The target is a cupin type-2 domain-containing protein from Pseudomonadota.

Target sequence: MKTAQFEAIRLVLPANTEIPAHQVPGNITLHCLEGEVELDIAPTRIRLKADQWTYLDGGASHGVRAIVDTALLLTIFLDGRGASNSNL

Starting nanobody, numbered sequentially along the chain: QVQLQESGGGLVQPGGSLRLSCAASGSISNVDLIGWYRQAPGKQRELVAAILGSGYIIYADSVKGRFTISRDNAKNTVYLQMNSLKPEDTAVYYCTAQYESDPKVYWGQGTQVTVSS

Backbone model:
């Protein structure tokens, strides 16, 4: 699902797959739907199991590592920048 | 079933450039995510760059500023322009796609990138 205000994506990660340290400009939530991931939000590491979720402030560098086959619901909160100029 | 075919890999000197292409057998206009992972020997497969369904682009911090992901929906093709290549970029690069309402992750066969003097 995507609008000018937010995007929600079911993100699938096979076991032992990593999204290394990266940044997203908006605030996000990560909700583990199935499986289990380790989040690295230096210096903190947290584990999300099925039905758990967390919130990250925009601009925070983080990494995600799937411990087993995992499905996450990623929600990105946009500050209106997803609304493009229709004339450009 | 979607098939993904990578091309453009090869041997390149440090500081050099390569452009990877991934041709999809179907439309890529409706993906939740399309992009590139890589795997070096003895390491986990890791995301390099991806385009989300909204058009948001994610880069691993280690490649940001050096790699550029783009796509051409009319050609069902996604690209990875890799500049300022380092030996640490040596890996098999895999194209991947995830489609709305499909739990399957689609992968290409991979293309080798080797950065060596």
């Amino acid at each position: 699902m995507k609008t000018a205000q937010f995007e929600a994506i079911r993100l699938v990660l096979p076991a032992n797959t990593e999204i290394p340290a990266h940044q997203v400009p908006g605030n996000i939530t990560l909700h583990c739907l199935e499986g289990e991931v380790e989040l690295d939000i230096a210096p903190t590491r947290i584990r999300l199991k099925a039905d758990q979720w967390t919130y990250l402030d925009g601009g925070a560098s983080h990494g995600v590592r799937a411990i087993v086959d995992t499905a996450l619901l990623l929600t990105i909160f946009l500050d209106g920048r997803g609304a493009s100029n229709s004339n450009l | 079933q979607v098939q993904l075919q990578e091309s453009g890999g090869g041997l390149v000197q440090p500081g050099g450039s390569l452009r990877l292409s991934c041709a999809a057998s179907g439309s890529i206009s409706n993906v939740d995510l399309i992009g590139w992972y890589r795997q070096a020997p003895g390491k986990q497969r890791e995301l390099v760059a991806a385009i989300l369904g909204s058009g948001y682009i994610i880069y691993a911090d280690s490649v940001k500023g050096r790699f550029t992901i783009s796509r051409d929906n009319a050609k069902n093709t996604v690209y990875l322009q890799m500049n300022s290549l380092k030996p640490e970029d040596t890996a098999v690069y895999y194209c991947t796609a995830q489609y709305e309402s499909d739990p399957k992750v689609y992968w290409g066969q991979g293309t080798q990138v080797t950065v060596s003097s």

All structures and effects on binding described here are computed by a structure prediction model, and none is measured in the laboratory.

## Step 1: Y99S+S101T

The CDR3 swaps Y99S+S101T are predicted to be harmless, with no real gain. Binder Y99 only grazes target R10, and neither S99 nor either residue at 101 makes a lasting contact. The starting design remains the current lead.

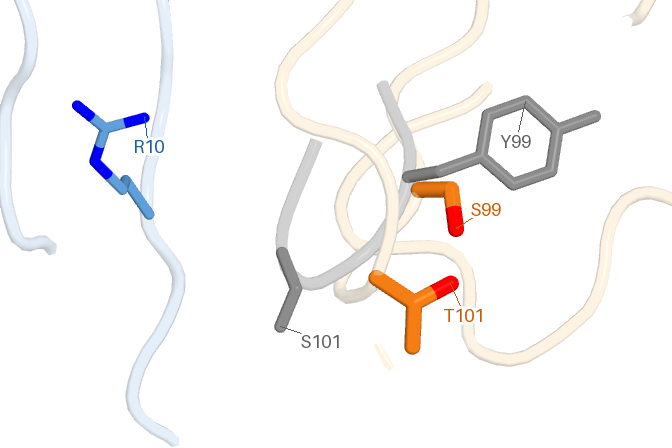
Y99S+S101T beside target R10, with old side chains in gray, new ones in orange and target residues in blue. These views use one predicted model apiece and draw its polar contacts as dashes; the discussion ignores those that don't recur across predictions.

## Step 2: S101Y+D102W

S101Y+D102W comes out level in the prediction and is not kept. In CDR3, Y101 brushes target M1, while W102 loses the backbone hydrogen bond that D102 makes to target R10. Neither aromatic ring finds much surface to cover.

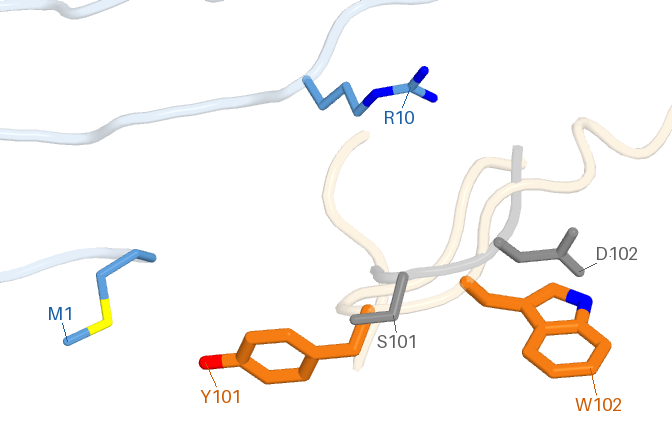
S101Y+D102W with target M1 and R10.

## Step 3: Y56L

Y56L is predicted to stabilize the complex and becomes the current lead. The CDR2 tyrosine rests against target P25 and L78, whereas leucine lies against P25 and I76. A smaller aliphatic side chain may fit this hydrophobic patch better than a ring.

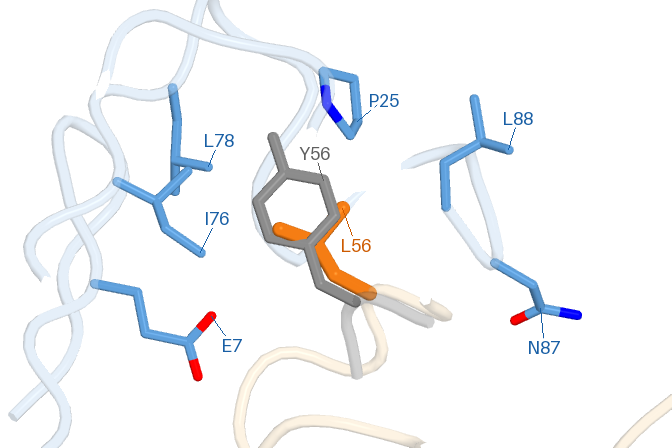
Y56L with target residues including P25, I76 and L78.

## Step 4: L52Q+L56W

For L52Q+L56W, the predicted effect is negative. In CDR2, the polar Q52 meets target L11 instead of I9. W56 keeps target P25 and I76, reaches L78 and hydrogen-bonds to E7, but binder G53 loses its backbone bond to E7. The bulky indole may displace the loop, although neither swap is tested alone.

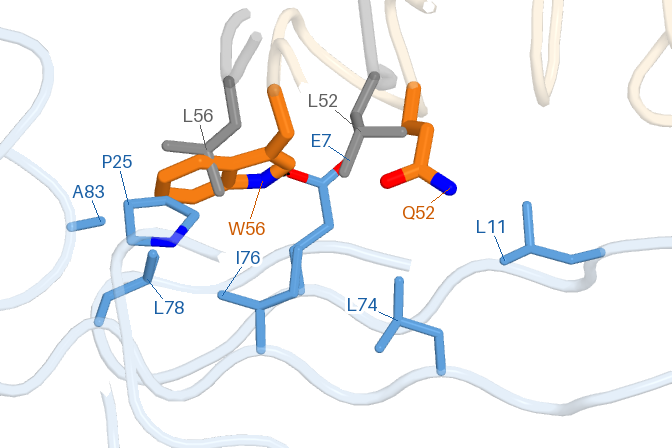
L52Q+L56W with target residues including E7, L11, P25, I76 and L78.

## Step 5: L52Q+S54A

L52Q+S54A comes out far behind in the prediction. In the current lead, L52 touches target I9, and S54 contacts target K2 and hydrogen-bonds to E7 through both backbone and side chain. The swaps remove a hydrophobic group and a hydroxyl, but the variant cannot be placed reliably, so no new contacts explain the result.

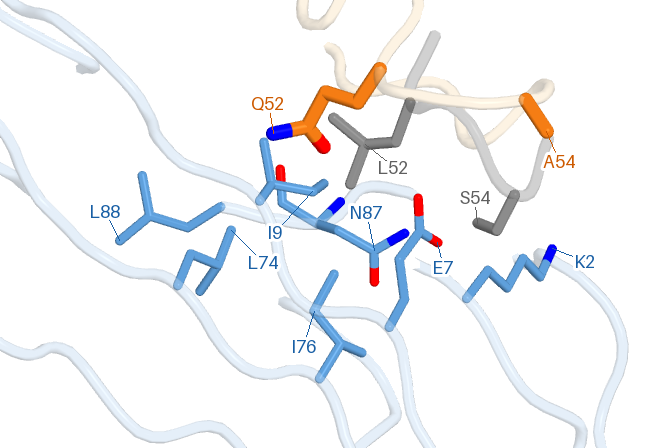
L52Q+S54A with target residues including K2, E7 and I9.

## Step 6: S54P+Q98Y

S54P+Q98Y is predicted to destabilize the complex severely, and no dependable binding arrangement emerges. Proline lacks the amide hydrogen needed for a backbone bond to target E7. In CDR3, tyrosine replaces a glutamine that hydrogen-bonds to the backbone of target V12. Either change could be responsible.

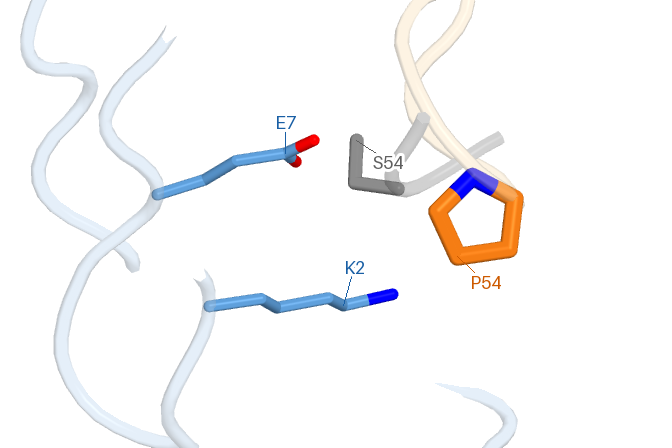
S54P with target K2 and E7.

## Step 7: I57P

The predicted effect of I57P is neutral, and the current lead stands. Binder I57 leans on target N87, while proline has no persistent partner, suggesting that this CDR2 contact with the target's tail contributes little.

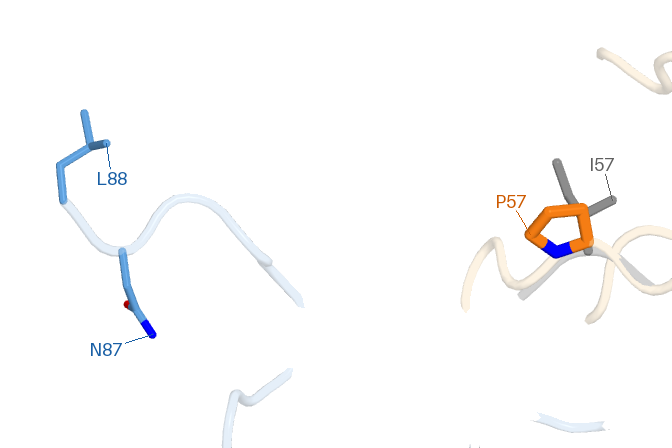
I57P with target N87 and L88.

## Step 8: S54R

S54R is predicted to be harmful. Arginine keeps the backbone bond to target E7 but forms no salt bridge with it, and serine's other contacts with E7 and K2 disappear. Binder G53 also loses its bond to E7, so the loop may sit less snugly.

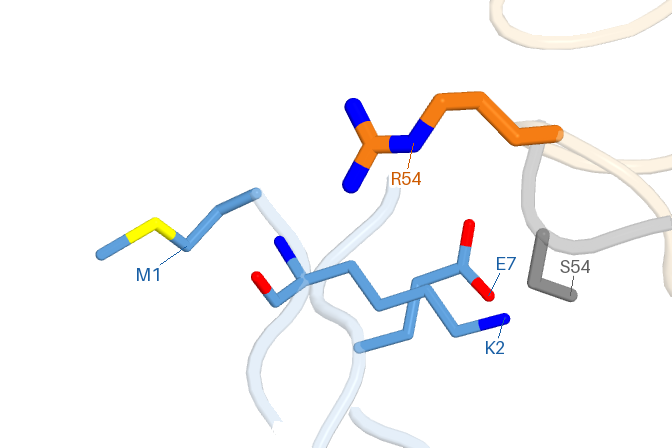
S54R with target M1, K2 and E7.

## Step 9: L56F+I58E

L56F+I58E has a strongly negative predicted effect. Binder F56 gives up target P25 and I76 and only skims V24. Binder E58 gains a hydrogen bond to target H22 but loses isoleucine's contact with V24. The polar bond probably cannot repay the lost hydrophobic packing, though each swap's share is unknown.

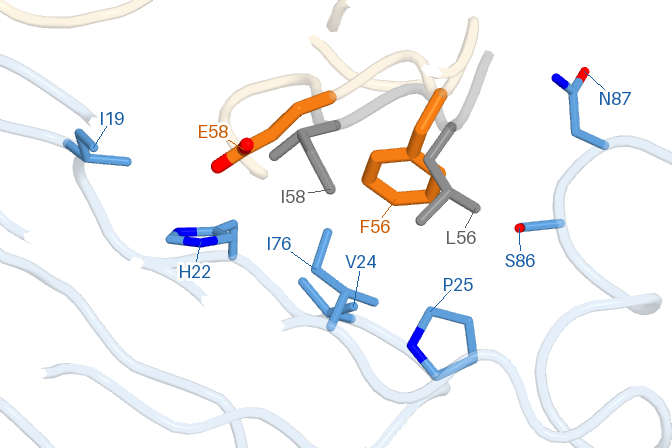
L56F+I58E with target residues including H22, V24, P25 and I76.

## Step 10: S54E

With S54E, the design falls behind in the prediction. Glutamate retains contact with target K2 and the backbone bond to E7, but not serine's side-chain bond. Binder G53 releases E7, and binder I58 leaves target H22. Repulsion between the new carboxylate and E7 may contribute.

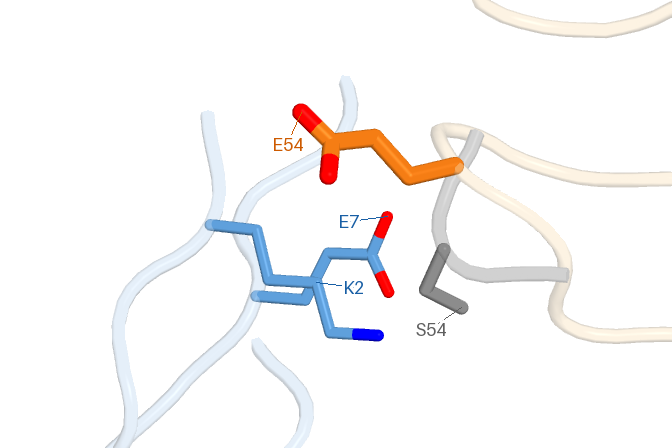
S54E with target K2 and E7.

## Step 11: G55L+I57S

G55L+I57S is predicted to destabilize the complex. In CDR2, L55 trades glycine's faint contacts with target N87 and L88 for equally faint ones with K2, E7 and L78, and S57 lets go of N87. The nanobody shifts, breaking the backbone pairing between its framework R45 and target E18, a plausible source of the loss.

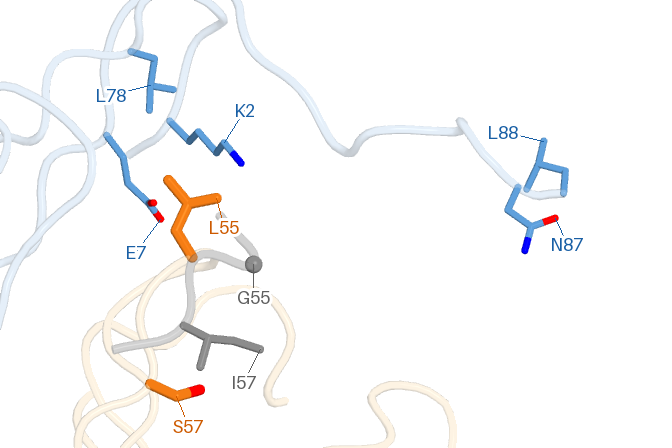
G55L+I57S with target K2, E7, L78, N87 and L88.

## Step 12: G55R+Y59Q

For G55R+Y59Q, the predicted effect is negative. Binder R55 lies against target L88 but brings its positive charge near target K2. Binder position 59 stays marginal, moving from target H22 to P20. The nanobody again shifts and loses its R45 bond to target E18, so charge repulsion may be only part of the cause.

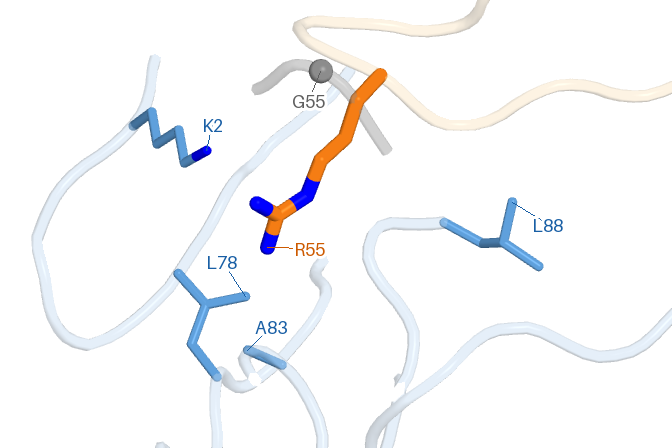
G55R with target K2, L78, A83 and L88.

## Step 13: S54T+G55L

S54T+G55L comes out behind the current lead in the prediction. Threonine preserves serine's hydrogen bonds to target E7, and L55 settles against target L78. Nevertheless, the nanobody moves and its R45 separates from target E18. The recurring shift suggests that a large side chain at 55 alters how the nanobody sits.

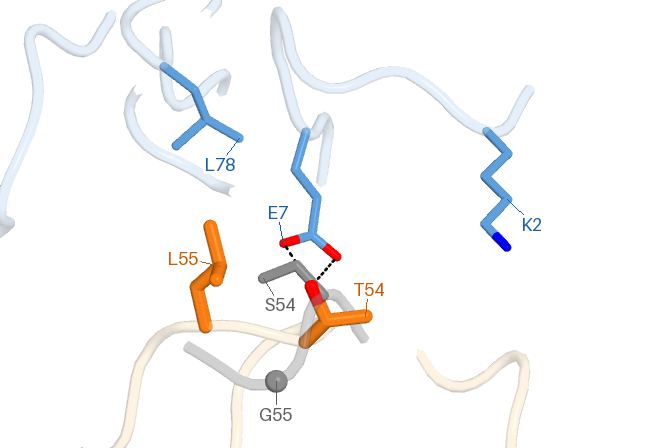
S54T+G55L with target K2, E7 and L78.

## Step 14: S54Y

S54Y is predicted to be harmful. The tyrosine leaves target K2 and E7 for the hydrophobic I9, V24, L74 and I76, and the nanobody docks differently. Burying the ring apparently does not make up for abandoning the earlier arrangement.

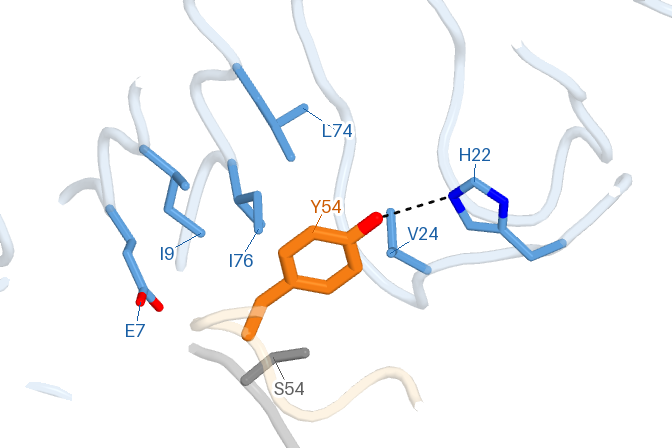
S54Y, with the old binder laid onto the new pose, among target E7, I9, H22, V24, L74 and I76.

## Step 15: D32G+G55L

D32G+G55L is predicted to destabilize the complex greatly. In CDR1, D32 rests on target I9, whereas glycine only grazes I9 and L11. Binder L55 brushes target E7 and L78, and the nanobody shifts, losing its R45 bond to target E18. The drop exceeds those of the other G55L variants, hinting that a side chain at 32 matters.

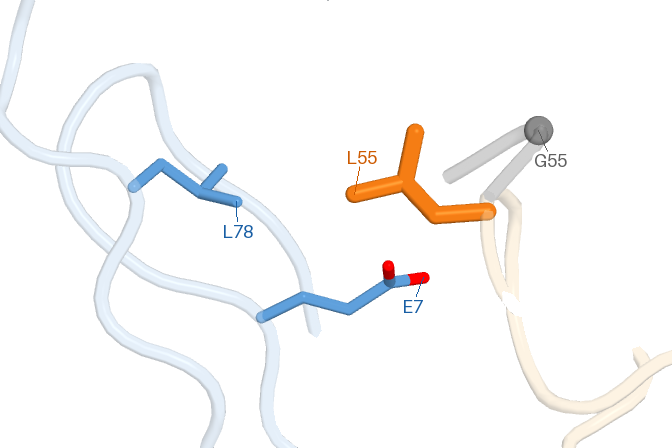
G55L with target E7 and L78.

## Step 16: S54K+Y59S

S54K+Y59S comes out ahead in the prediction, and both swaps join the current lead. K54 loses serine's side-chain bond to target E7 but keeps the backbone bond and, unlike arginine, stays against both K2 and E7. S59 lightly touches target A21 and H22. Elsewhere, binder L33 gains contact with target L11 while binder L52 loosens from target I9. Lysine may suit the acidic E7, but the gain cannot be assigned to either swap.

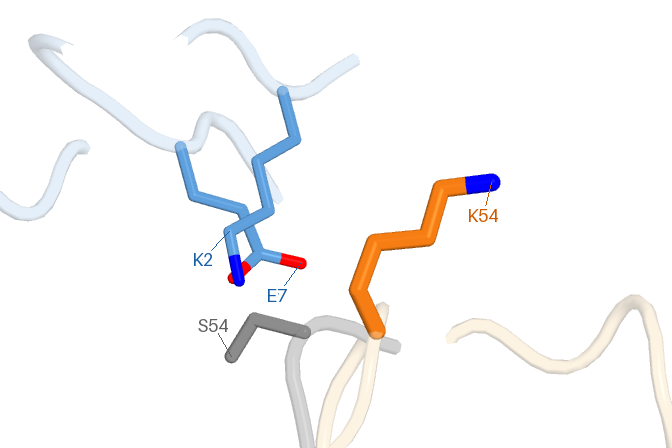
S54K with target K2 and E7.

## Step 17: D32N+D102P

The predicted effect of D32N+D102P is positive, and both swaps are carried forward. Binder N32 stays on target I9 and adds a hydrogen bond to the backbone of R10; its amide can donate a hydrogen where aspartate cannot. Binder position 102 has no stable contact before or after. The new bond is a plausible cause, though proline could also help by stiffening CDR3.

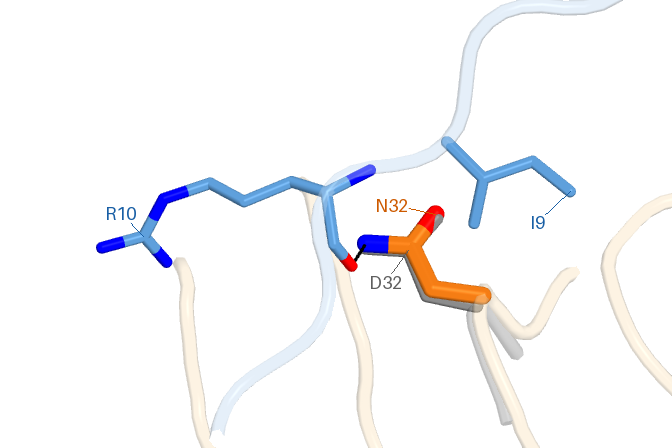
D32N with target I9 and R10.

## Step 18: Q98I

Q98I is predicted to be very harmful. Isoleucine still touches target V12 but cannot reproduce glutamine's hydrogen bond to its backbone. The nanobody shifts, and its K54 no longer lies against target E7. This single swap suggests that the polar bond anchors CDR3 in a way hydrophobic contact alone cannot.

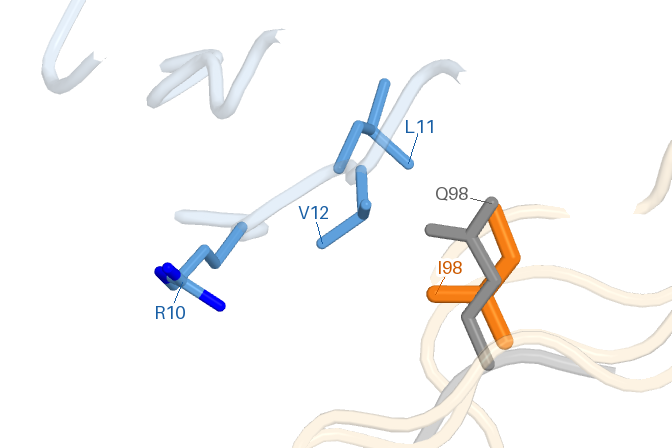
Q98I with target R10, L11 and V12.

## Step 19: L52V+P103Q

L52V+P103Q comes out even in the prediction and is not adopted. Binder V52 sits against target I9 and binder Q103 against target R10, where their predecessors make only glancing contact. The closer contacts bring no evident benefit.

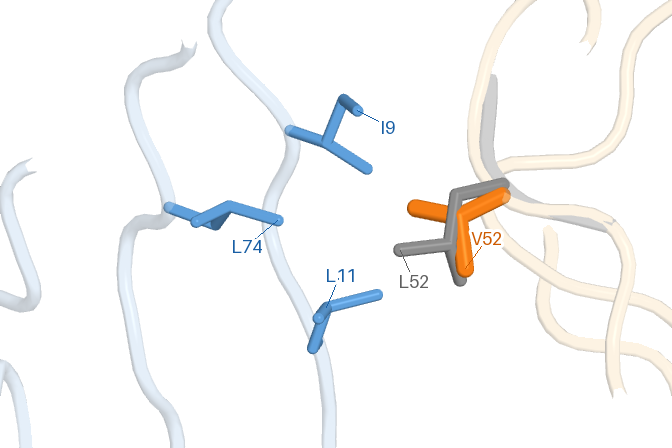
L52V with target I9, L11 and L74.

## Final design and what the predictions favor

The best design is that of step 17, carrying D32N+S54K+Y56L+Y59S+D102P. It comes out far ahead of the start in the prediction, and its interface is modelled with confidence.

Final sequence: QVQLQESGGGLVQPGGSLRLSCAASGSISNVNLIGWYRQAPGKQRELVAAILGKGLIISADSVKGRFTISRDNAKNTVYLQMNSLKPEDTAVYYCTAQYESPPKVYWGQGTQVTVSS

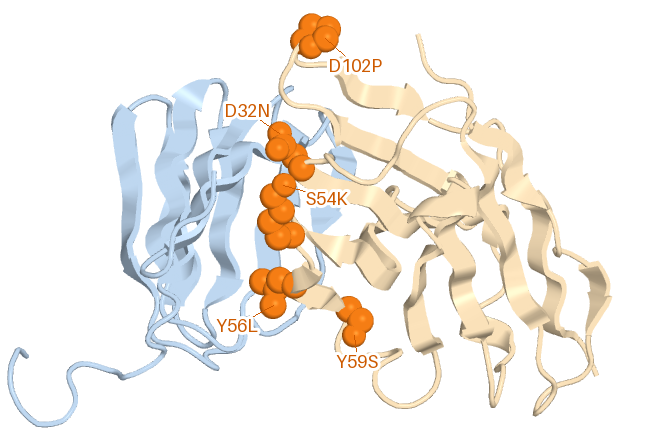
The final complex, with the target in pale blue, the binder in pale orange and side chains that differ from the start as orange spheres.

The predictions favor a binder that hydrogen-bonds to the target's backbone. Amide side chains suit binder positions 98 and 32, reaching target V12 and R10, with the firmer evidence for Q98. Framework R45 and L47 pair with the backbone of target E18, and framework D61 with target A21, although these positions are never varied.

In CDR2, the favored binder has leucine at 56 against target P25 and I76, a hydrophobic I58 against target H22, and glycine at 55. Position 54 does best when it lies against both target K2 and E7 and keeps its backbone bond to E7, as with serine or with lysine accompanied by Y59S. The swaps tried at binder 57, 99, 101 and 103 show little effect attributable to those positions.

The predictions disfavor isoleucine at binder 98, aromatic rings at 56, and arginine, glutamate or tyrosine at 54. Large side chains at 55, glutamine at 52, glutamate at 58 and glycine at 32 also appear worth avoiding, though that evidence, like that for F56 and W56, comes only from paired swaps.